The starting design is a nanobody set against a PF08922 domain protein from Leptospira.

Starting design: EVQLLESGGGEVQPGGSLRLSCAASGFNTDGSSMSWYRQAPGKQREWVSTINFLGATNYAESVKGRFTISRDNAKNTLYLQMSSLRAEDTAVYYCAKAPYDFESDGPLDPRFDYWGQGTLVTVKP

Target: MNSITIQFQATVWIYPGKGGWHFLTLPIKTSKEVRTILDKMPRSWGMVPVIAQIGVTNWNTSIFPEKNSIKYVLPLKADIRKKEKITVNQKIRVSITIQF

Structure prediction before any mutation:
Amino acid sequence: MNSITIQFQATVWIYPGKGGWHFLTLPIKTSKEVRTILDKMPRSWGMVPVIAQIGVTNWNTSIFPEKNSIKYVLPLKADIRKKEKITVNQKIRVSITIQF
Amino acid sequence: EVQLLESGGGEVQPGGSLRLSCAASGFNTDGSSMSWYRQAPGKQREWVSTINFLGATNYAESVKGRFTISRDNAKNTLYLQMSSLRAEDTAVYYCAKAPYDFESDGPLDPRFDYWGQGTLVTVKP
Repeated sequence: MNSITIQFQATVWIYPGKGGWHFLTLPIKTSKEVRTILDKMPRSWGMVPVIAQIGVTNWNTSIFPEKNSIKYVLPLKADIRKKEKITVNQKIRVSITIQF
Repeated sequence: EVQLLESGGGEVQPGGSLRLSCAASGFNTDGSSMSWYRQAPGKQREWVSTINFLGATNYAESVKGRFTISRDNAKNTLYLQMSSLRAEDTAVYYCAKAPYDFESDGPLDPRFDYWGQGTLVTVKP
């Protein structure tokens, strides 16, 4: 099993829609690194499973491509936000690990 | 109960166009990632196109430029607009839903768990 860990910082935003979903947008440089890793995988279906880490908390999730952009977004579910005291407009350091 | 019902298949001449529909119930297409797959006789099912909850689209190389995935969340319906059809596009086309939305937080399987019954597209030789 191979894995690559990528670190970045991003500011929390709320998706304007149902559920009040919170996201981080991966910077362009980080998003390009993800796309390079995906070239080594057998297939891409528009989402990339990752292990995310903020502070001391790890969780399984996915990153998703944005419309008309090379960037990806990372969802921040409610229990993670509570554990790490994450709020909208906060700038956060996060790691994602992609296994392939 | 998640249900997916494909329609719009039929016979078409080479170079023709066809629009497939997938009526969804039991979930909202808004907030879901959905895909089209196809299976030709004697072949493995292959991925065709995906649209995610943010509206980003991806296509298999074999259909890029000829097929367009879209959805109408008000009608809870996924579409596949096919043009410049070729004999090799002949297949049963399936609509599929990703196994999670943001509320199901387990390890993510990029494969789809919910499938329709399929609609047949035949491109005449």

The binder's Phe53 in CDR2 and Phe102 in CDR3 meet an aromatic patch around target Phe23 and Phe64, while its Tyr37, Trp47, Thr50 and Pro110 gather around target Trp45. All structures and outcomes here are computed from models of the interface, not measured.

Each candidate is compared with the reference, the best design so far. Residues belong to the binder unless marked as the target's.

## Candidate 1

Ala56 in CDR2 touches target Pro65 and Lys67; Asp109 in CDR3 has no regular partner. What do Ala56→Met and Asp109→Tyr do?

Prediction: The model finds binding less likely. It cannot place this binder reliably, so contacts offer no explanation.

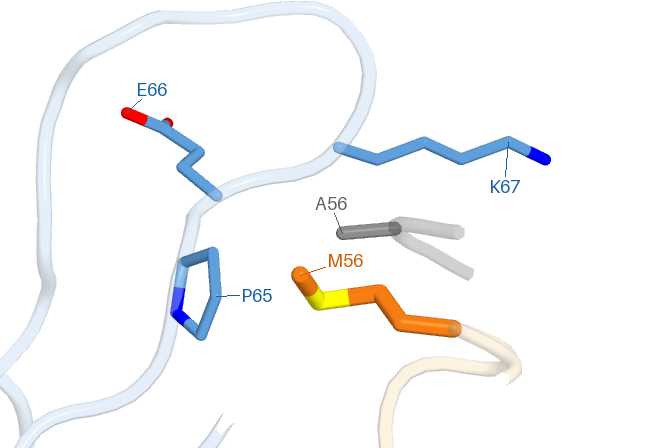
Ala56→Met beside target Pro65, Glu66 and Lys67, with the old side chain gray, the new one orange and target residues blue. Here and below, any dashes link polar atoms that lie close in one sampled model; the description keeps to bonds found in a majority of the models.

## Candidate 2

Asn58 in CDR2 grazes target Gly46 and Pro65, and Pro110 rests on target Trp45. How do Asn58→Phe and Pro110→Thr fare?

Prediction: More likely to bind, by the model, this becomes the reference. Phe58 covers target Trp45, Gly46 and Pro65, and Thr110 meets target Met47. Tyr37 loses its hydrogen bond to target Trp45, while Asp30's backbone gains one to target Lys18. Burying more nonpolar surface may explain the pair's advantage.

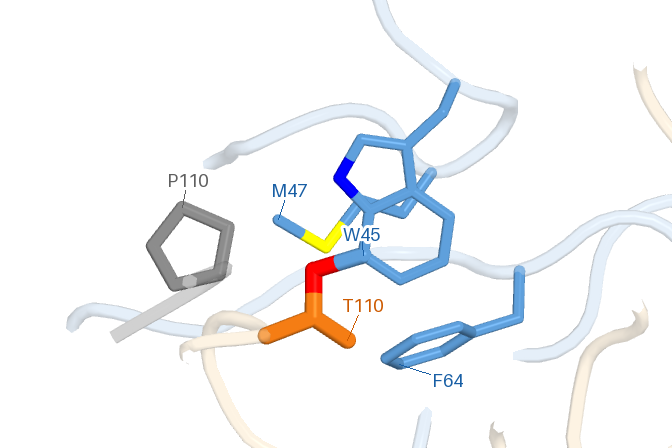
Pro110→Thr with target Trp45, Met47 and Phe64.

## Candidate 3

Phe53 lies against target Phe23 and Phe64. What follows from Phe53→Leu?

Prediction: Modelled binding becomes far less likely, with no dependable pose. Leucine is also hydrophobic, so the ring's size and flatness probably matter.

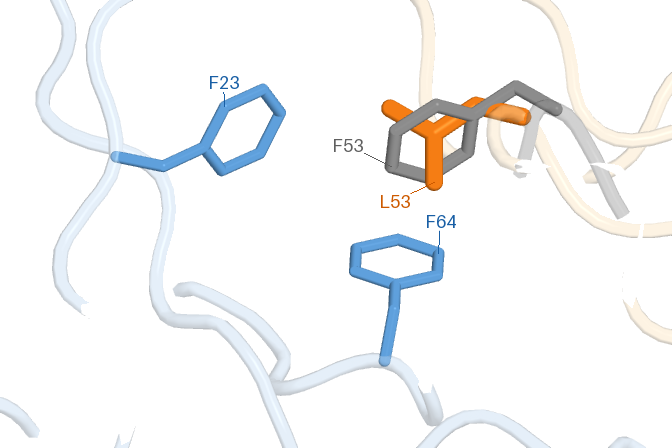
Phe53→Leu with target Phe23 and Phe64.

## Candidate 4

Neither Gly106 nor Leu108 in CDR3 consistently reaches the target. What about Gly106→Ser and Leu108→Phe?

Prediction: The model rates this far more likely to bind, and both replacements carry forward. Ser106 meets target Lys77, and Phe108 lies across target Pro49, Asn60 and Thr61. Asp101 gains a hydrogen bond to target Trp21, though Thr110 leaves target Met47. Together they seem to broaden the loop's footprint.

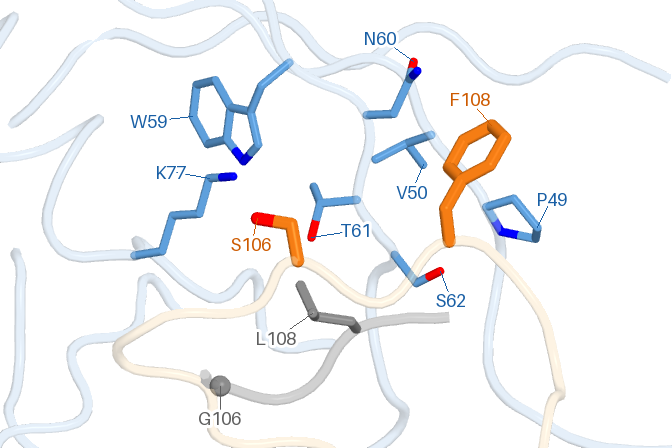
Gly106→Ser and Leu108→Phe with target Pro49, Asn60, Thr61 and Lys77.

## Candidate 5

Phe58 spans target Trp45, Gly46 and Pro65, and Ser106 touches target Lys77. Where do Phe58→Asn and Ser106→Gln lead?

Prediction: Binding is less likely, by the model. Asn58 keeps only target Trp45, and Gln106 finds no lasting partner. Either loss of packing could be responsible.

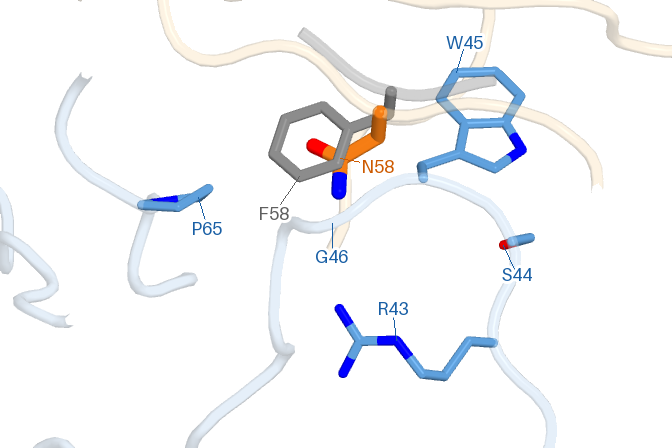
Phe58→Asn with target Trp45, Gly46 and Pro65.

## Candidate 6

In the reference, Ser106 contacts target Lys77, and Thr110 now sits against target Trp45. What happens with Ser106→Tyr and Thr110→Met?

Prediction: This pair is much less likely to bind in the model. Met110 reaches target Trp45 and Met47, but Tyr106 only brushes target Thr61 and Ser62, and Phe53 loses target Tyr15. The added bulk may unsettle the wider interface.

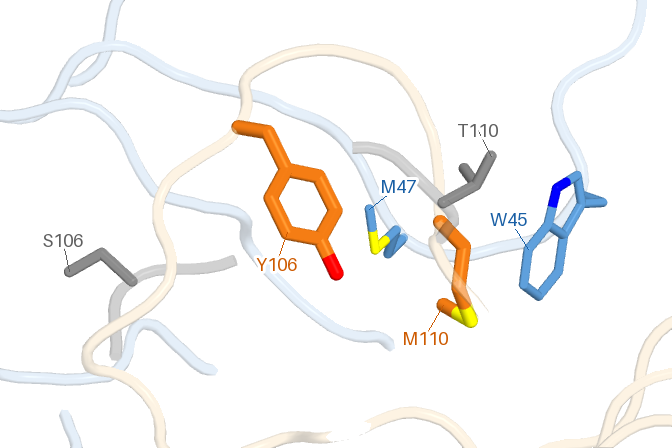
Ser106→Tyr and Thr110→Met with target Trp45 and Met47.

## Candidate 7

Thr110 leans on target Trp45. What does Thr110→Pro, a return to the starting residue, do alone?

Prediction: The computed likelihood of binding falls sharply. Pro110 makes no persistent contact, and hydrogen bonds to target Lys18 and Trp21 vanish, despite a new salt bridge from Asp105 to target Lys77. Proline's constrained backbone may not suit the loop as it now sits.

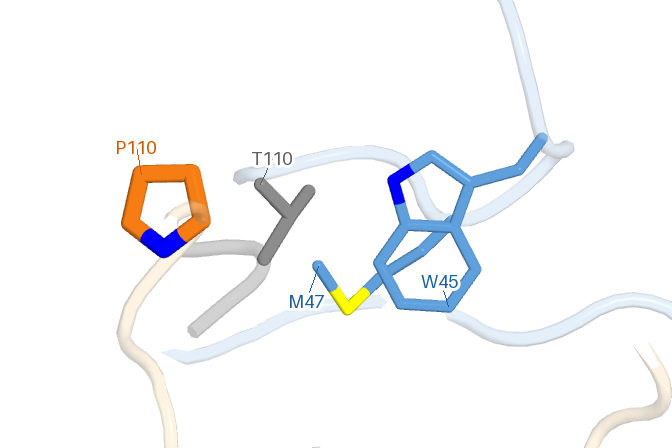
Thr110→Pro with target Trp45 and Met47.

## Candidate 8

In CDR1, Asn28 has no stable contact, and Gly31 skims target Tyr15, Lys18 and Trp21. How do Asn28→Ser and Gly31→Tyr compare?

Prediction: The model judges the candidate less likely to bind. Ser28 stays unengaged, while Tyr31 presses against target Tyr15, Gly17, Lys18 and Trp21. Hydrogen bonds to target Lys18, Trp21 and Ala78 disappear, perhaps costing more than the new packing returns.

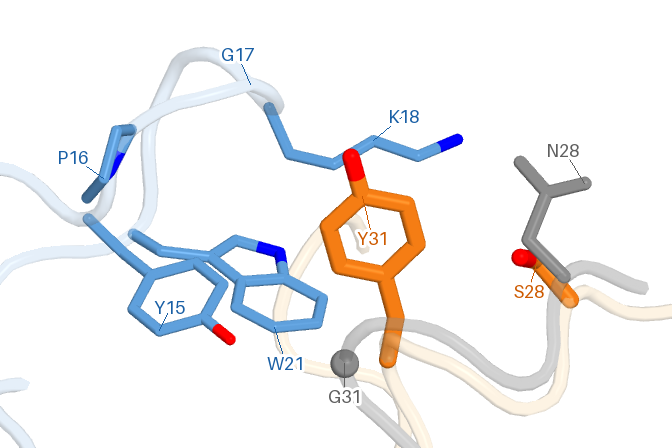
Asn28→Ser and Gly31→Tyr with target Tyr15, Gly17, Lys18 and Trp21.

## Candidate 9

Phe102 sits among target Trp21, Phe23, Phe64 and Pro75. What comes of Phe102→Trp?

Prediction: By the model, binding is far less likely. Trp102 retains the other partners but loses target Phe64, and Glu103's backbone bond to target Ala78 breaks. The larger ring probably fits only by displacing the loop.

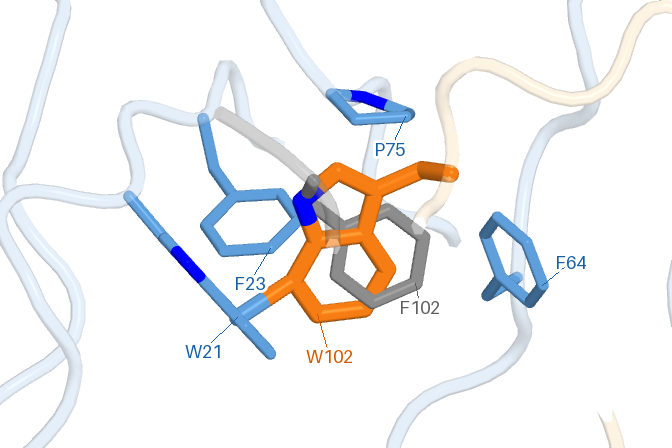
Phe102→Trp with target Trp21, Phe23, Phe64 and Pro75.

## Candidate 10

Asn28 lacks a regular partner, while Asp30's backbone hydrogen-bonds to target Lys18. What do Asn28→Asp and Asp30→Arg bring?

Prediction: They leave the design much less likely to bind, and the model settles on no clear pose. Arginine near target Lys18 might be repelled, but no contacts confirm this.

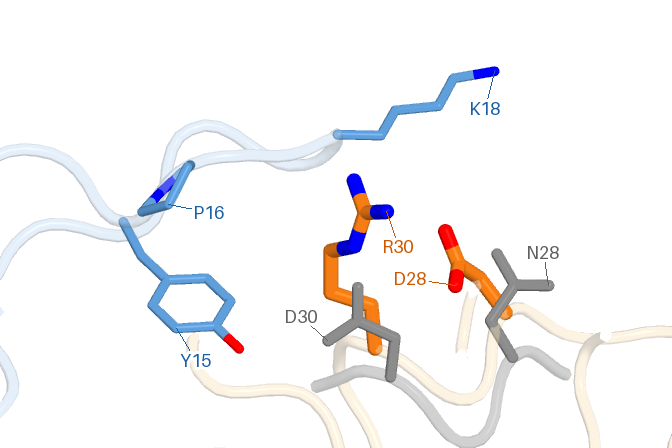
Asn28→Asp and Asp30→Arg with target Tyr15, Pro16 and Lys18.

## Candidate 11

Phe102 occupies the target's aromatic patch, and Ser106 adjoins target Lys77. How does the design respond to Phe102→Ile and Ser106→Arg?

Prediction: Its modelled chance of binding drops steeply. Neither new residue holds on to the target. Removing the ring and bringing positive charge near a lysine are both plausible causes.

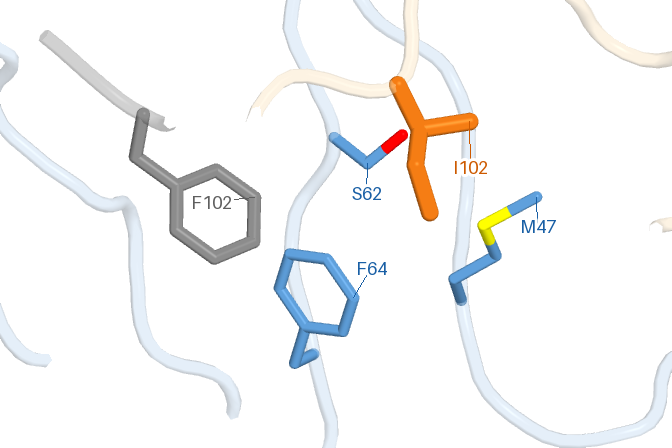
Phe102→Ile with target Met47, Ser62 and Phe64.

## Candidate 12

Asn52 in CDR2 hydrogen-bonds to the backbone of target Pro65, and Asp101 bonds to target Trp21. What is the effect of Asn52→Leu and Asp101→Met?

Prediction: Binding is far less likely in the model, which yields no trustworthy placement. These nonpolar side chains cannot make the same hydrogen bonds, a possible reason.

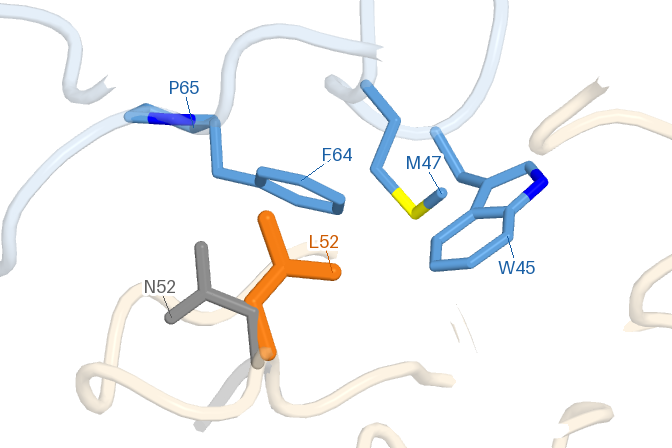
Asn52→Leu with target Trp45, Met47, Phe64 and Pro65.

## Candidate 13

Ser33 in CDR1 makes no consistent contact. What does Ser33→Ile change?

Prediction: The design is more likely to bind, by the model, and becomes the reference. Ile33 touches target Trp45 and Phe64, and Phe53 adds target Val73. The branched hydrocarbon appears to fill a gap between the target's two aromatic regions.

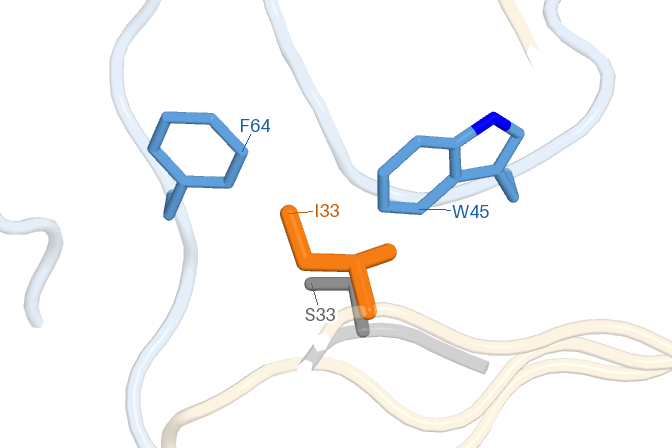
Ser33→Ile with target Trp45 and Phe64.

## Candidate 14

Ser106 now touches target Thr61 and Lys77. Pro107 rests on target Phe64 and hydrogen-bonds through its backbone to target Ser62. What about Ser106→Asp and Pro107→Glu?

Prediction: The model makes this less likely to bind. The pose shifts, with Asp106 bonding to target Gly19 and Ala78 and forming a salt bridge with target Arg81. Glu107 is left without a partner, and Ile33 loses target Trp45. The new polar contacts apparently do not repay those losses.

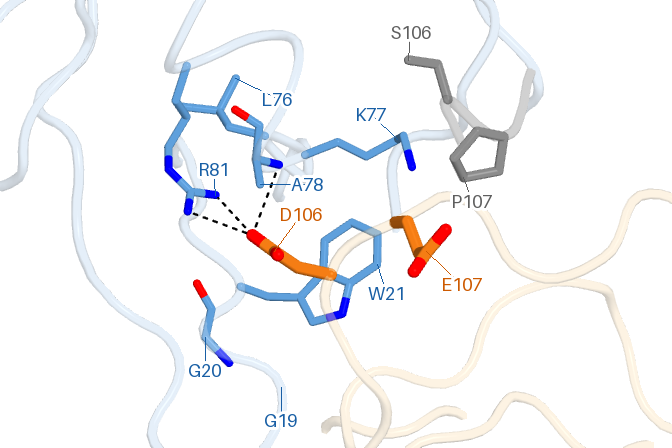
Ser106→Asp and Pro107→Glu with target Gly19, Trp21, Ala78 and Arg81.

## Candidate 15

Leu54 in CDR2 lies among target Tyr15, Glu66 and Val73. How does Leu54→Asn fare?

Prediction: It is much less likely to bind, according to the model. Asn54 trades that packing for a hydrogen bond to the backbone of target Pro65. Since the side chains are similar in size, hydrophobic character is probably what counts.

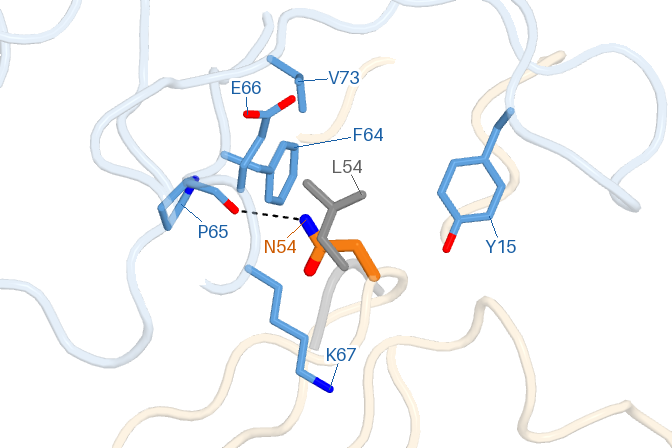
Leu54→Asn with target Tyr15, Pro65, Glu66 and Val73.

## Candidate 16

Thr50 in CDR2 borders target Trp45. What results from Thr50→Ile?

Prediction: The model considers binding far less likely. Ile50 still touches target Trp45, but Ile33 no longer does. The two isoleucines may crowd each other, though so small a contact change hardly explains so large a drop.

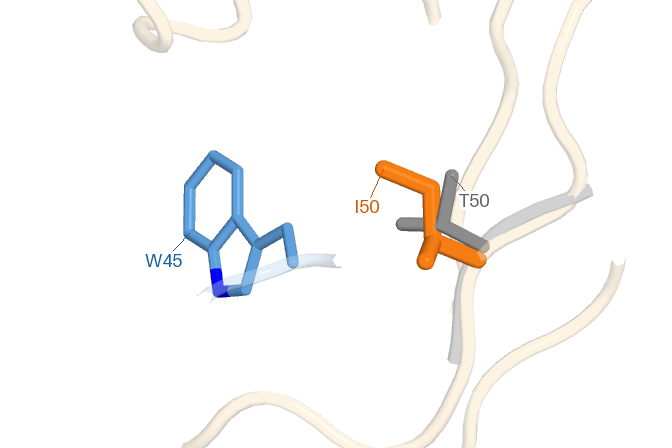
Thr50→Ile with target Trp45.

## What the target wants

The best design overall is candidate 13, which the model finds far more likely to bind than the start. It carries Ser33→Ile, Asn58→Phe, Gly106→Ser, Leu108→Phe and Pro110→Thr.

Final design: EVQLLESGGGEVQPGGSLRLSCAASGFNTDGSIMSWYRQAPGKQREWVSTINFLGATFYAESVKGRFTISRDNAKNTLYLQMSSLRAEDTAVYYCAKAPYDFESDSPFDTRFDYWGQGTLVTVKP

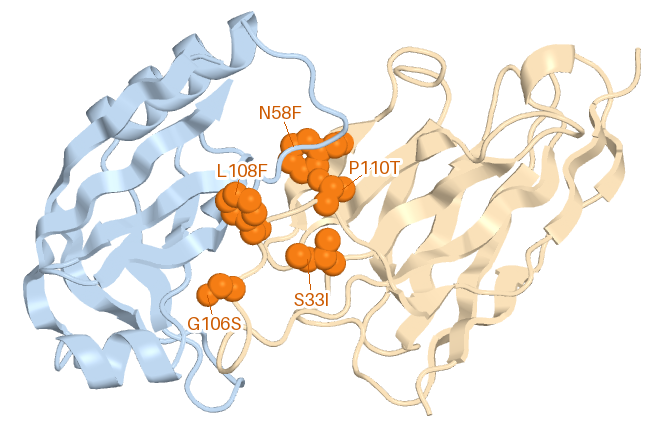
The final complex, with the target pale blue, the binder pale orange and side chains that differ from the start as orange spheres.

The predictions favor closely fitted hydrophobic side chains: phenylalanines at 53 and 102 against target Phe23 and Phe64, leucine at 54 by target Tyr15 and Val73, and isoleucine at 33 between target Trp45 and Phe64. Compact threonines suit 50 and 110, beside target Trp45. Phenylalanines at 58 and 108 and a small serine at 106 extend the interface, though each arrives in a paired change.

They also favor keeping the surrounding hydrogen bonds, from Asp30, Asn52, Asp101, Glu103 and Pro107 to target Lys18, Pro65, Trp21, Ala78 and Ser62, respectively. They argue against removing the ring at 53, enlarging 50 or 102, making 54 polar or restoring proline at 110. Bulky or charged residues at 106 also look unfavorable, although they appear only alongside other replacements. On this target, a new contact is seldom predicted to help when it costs several established ones.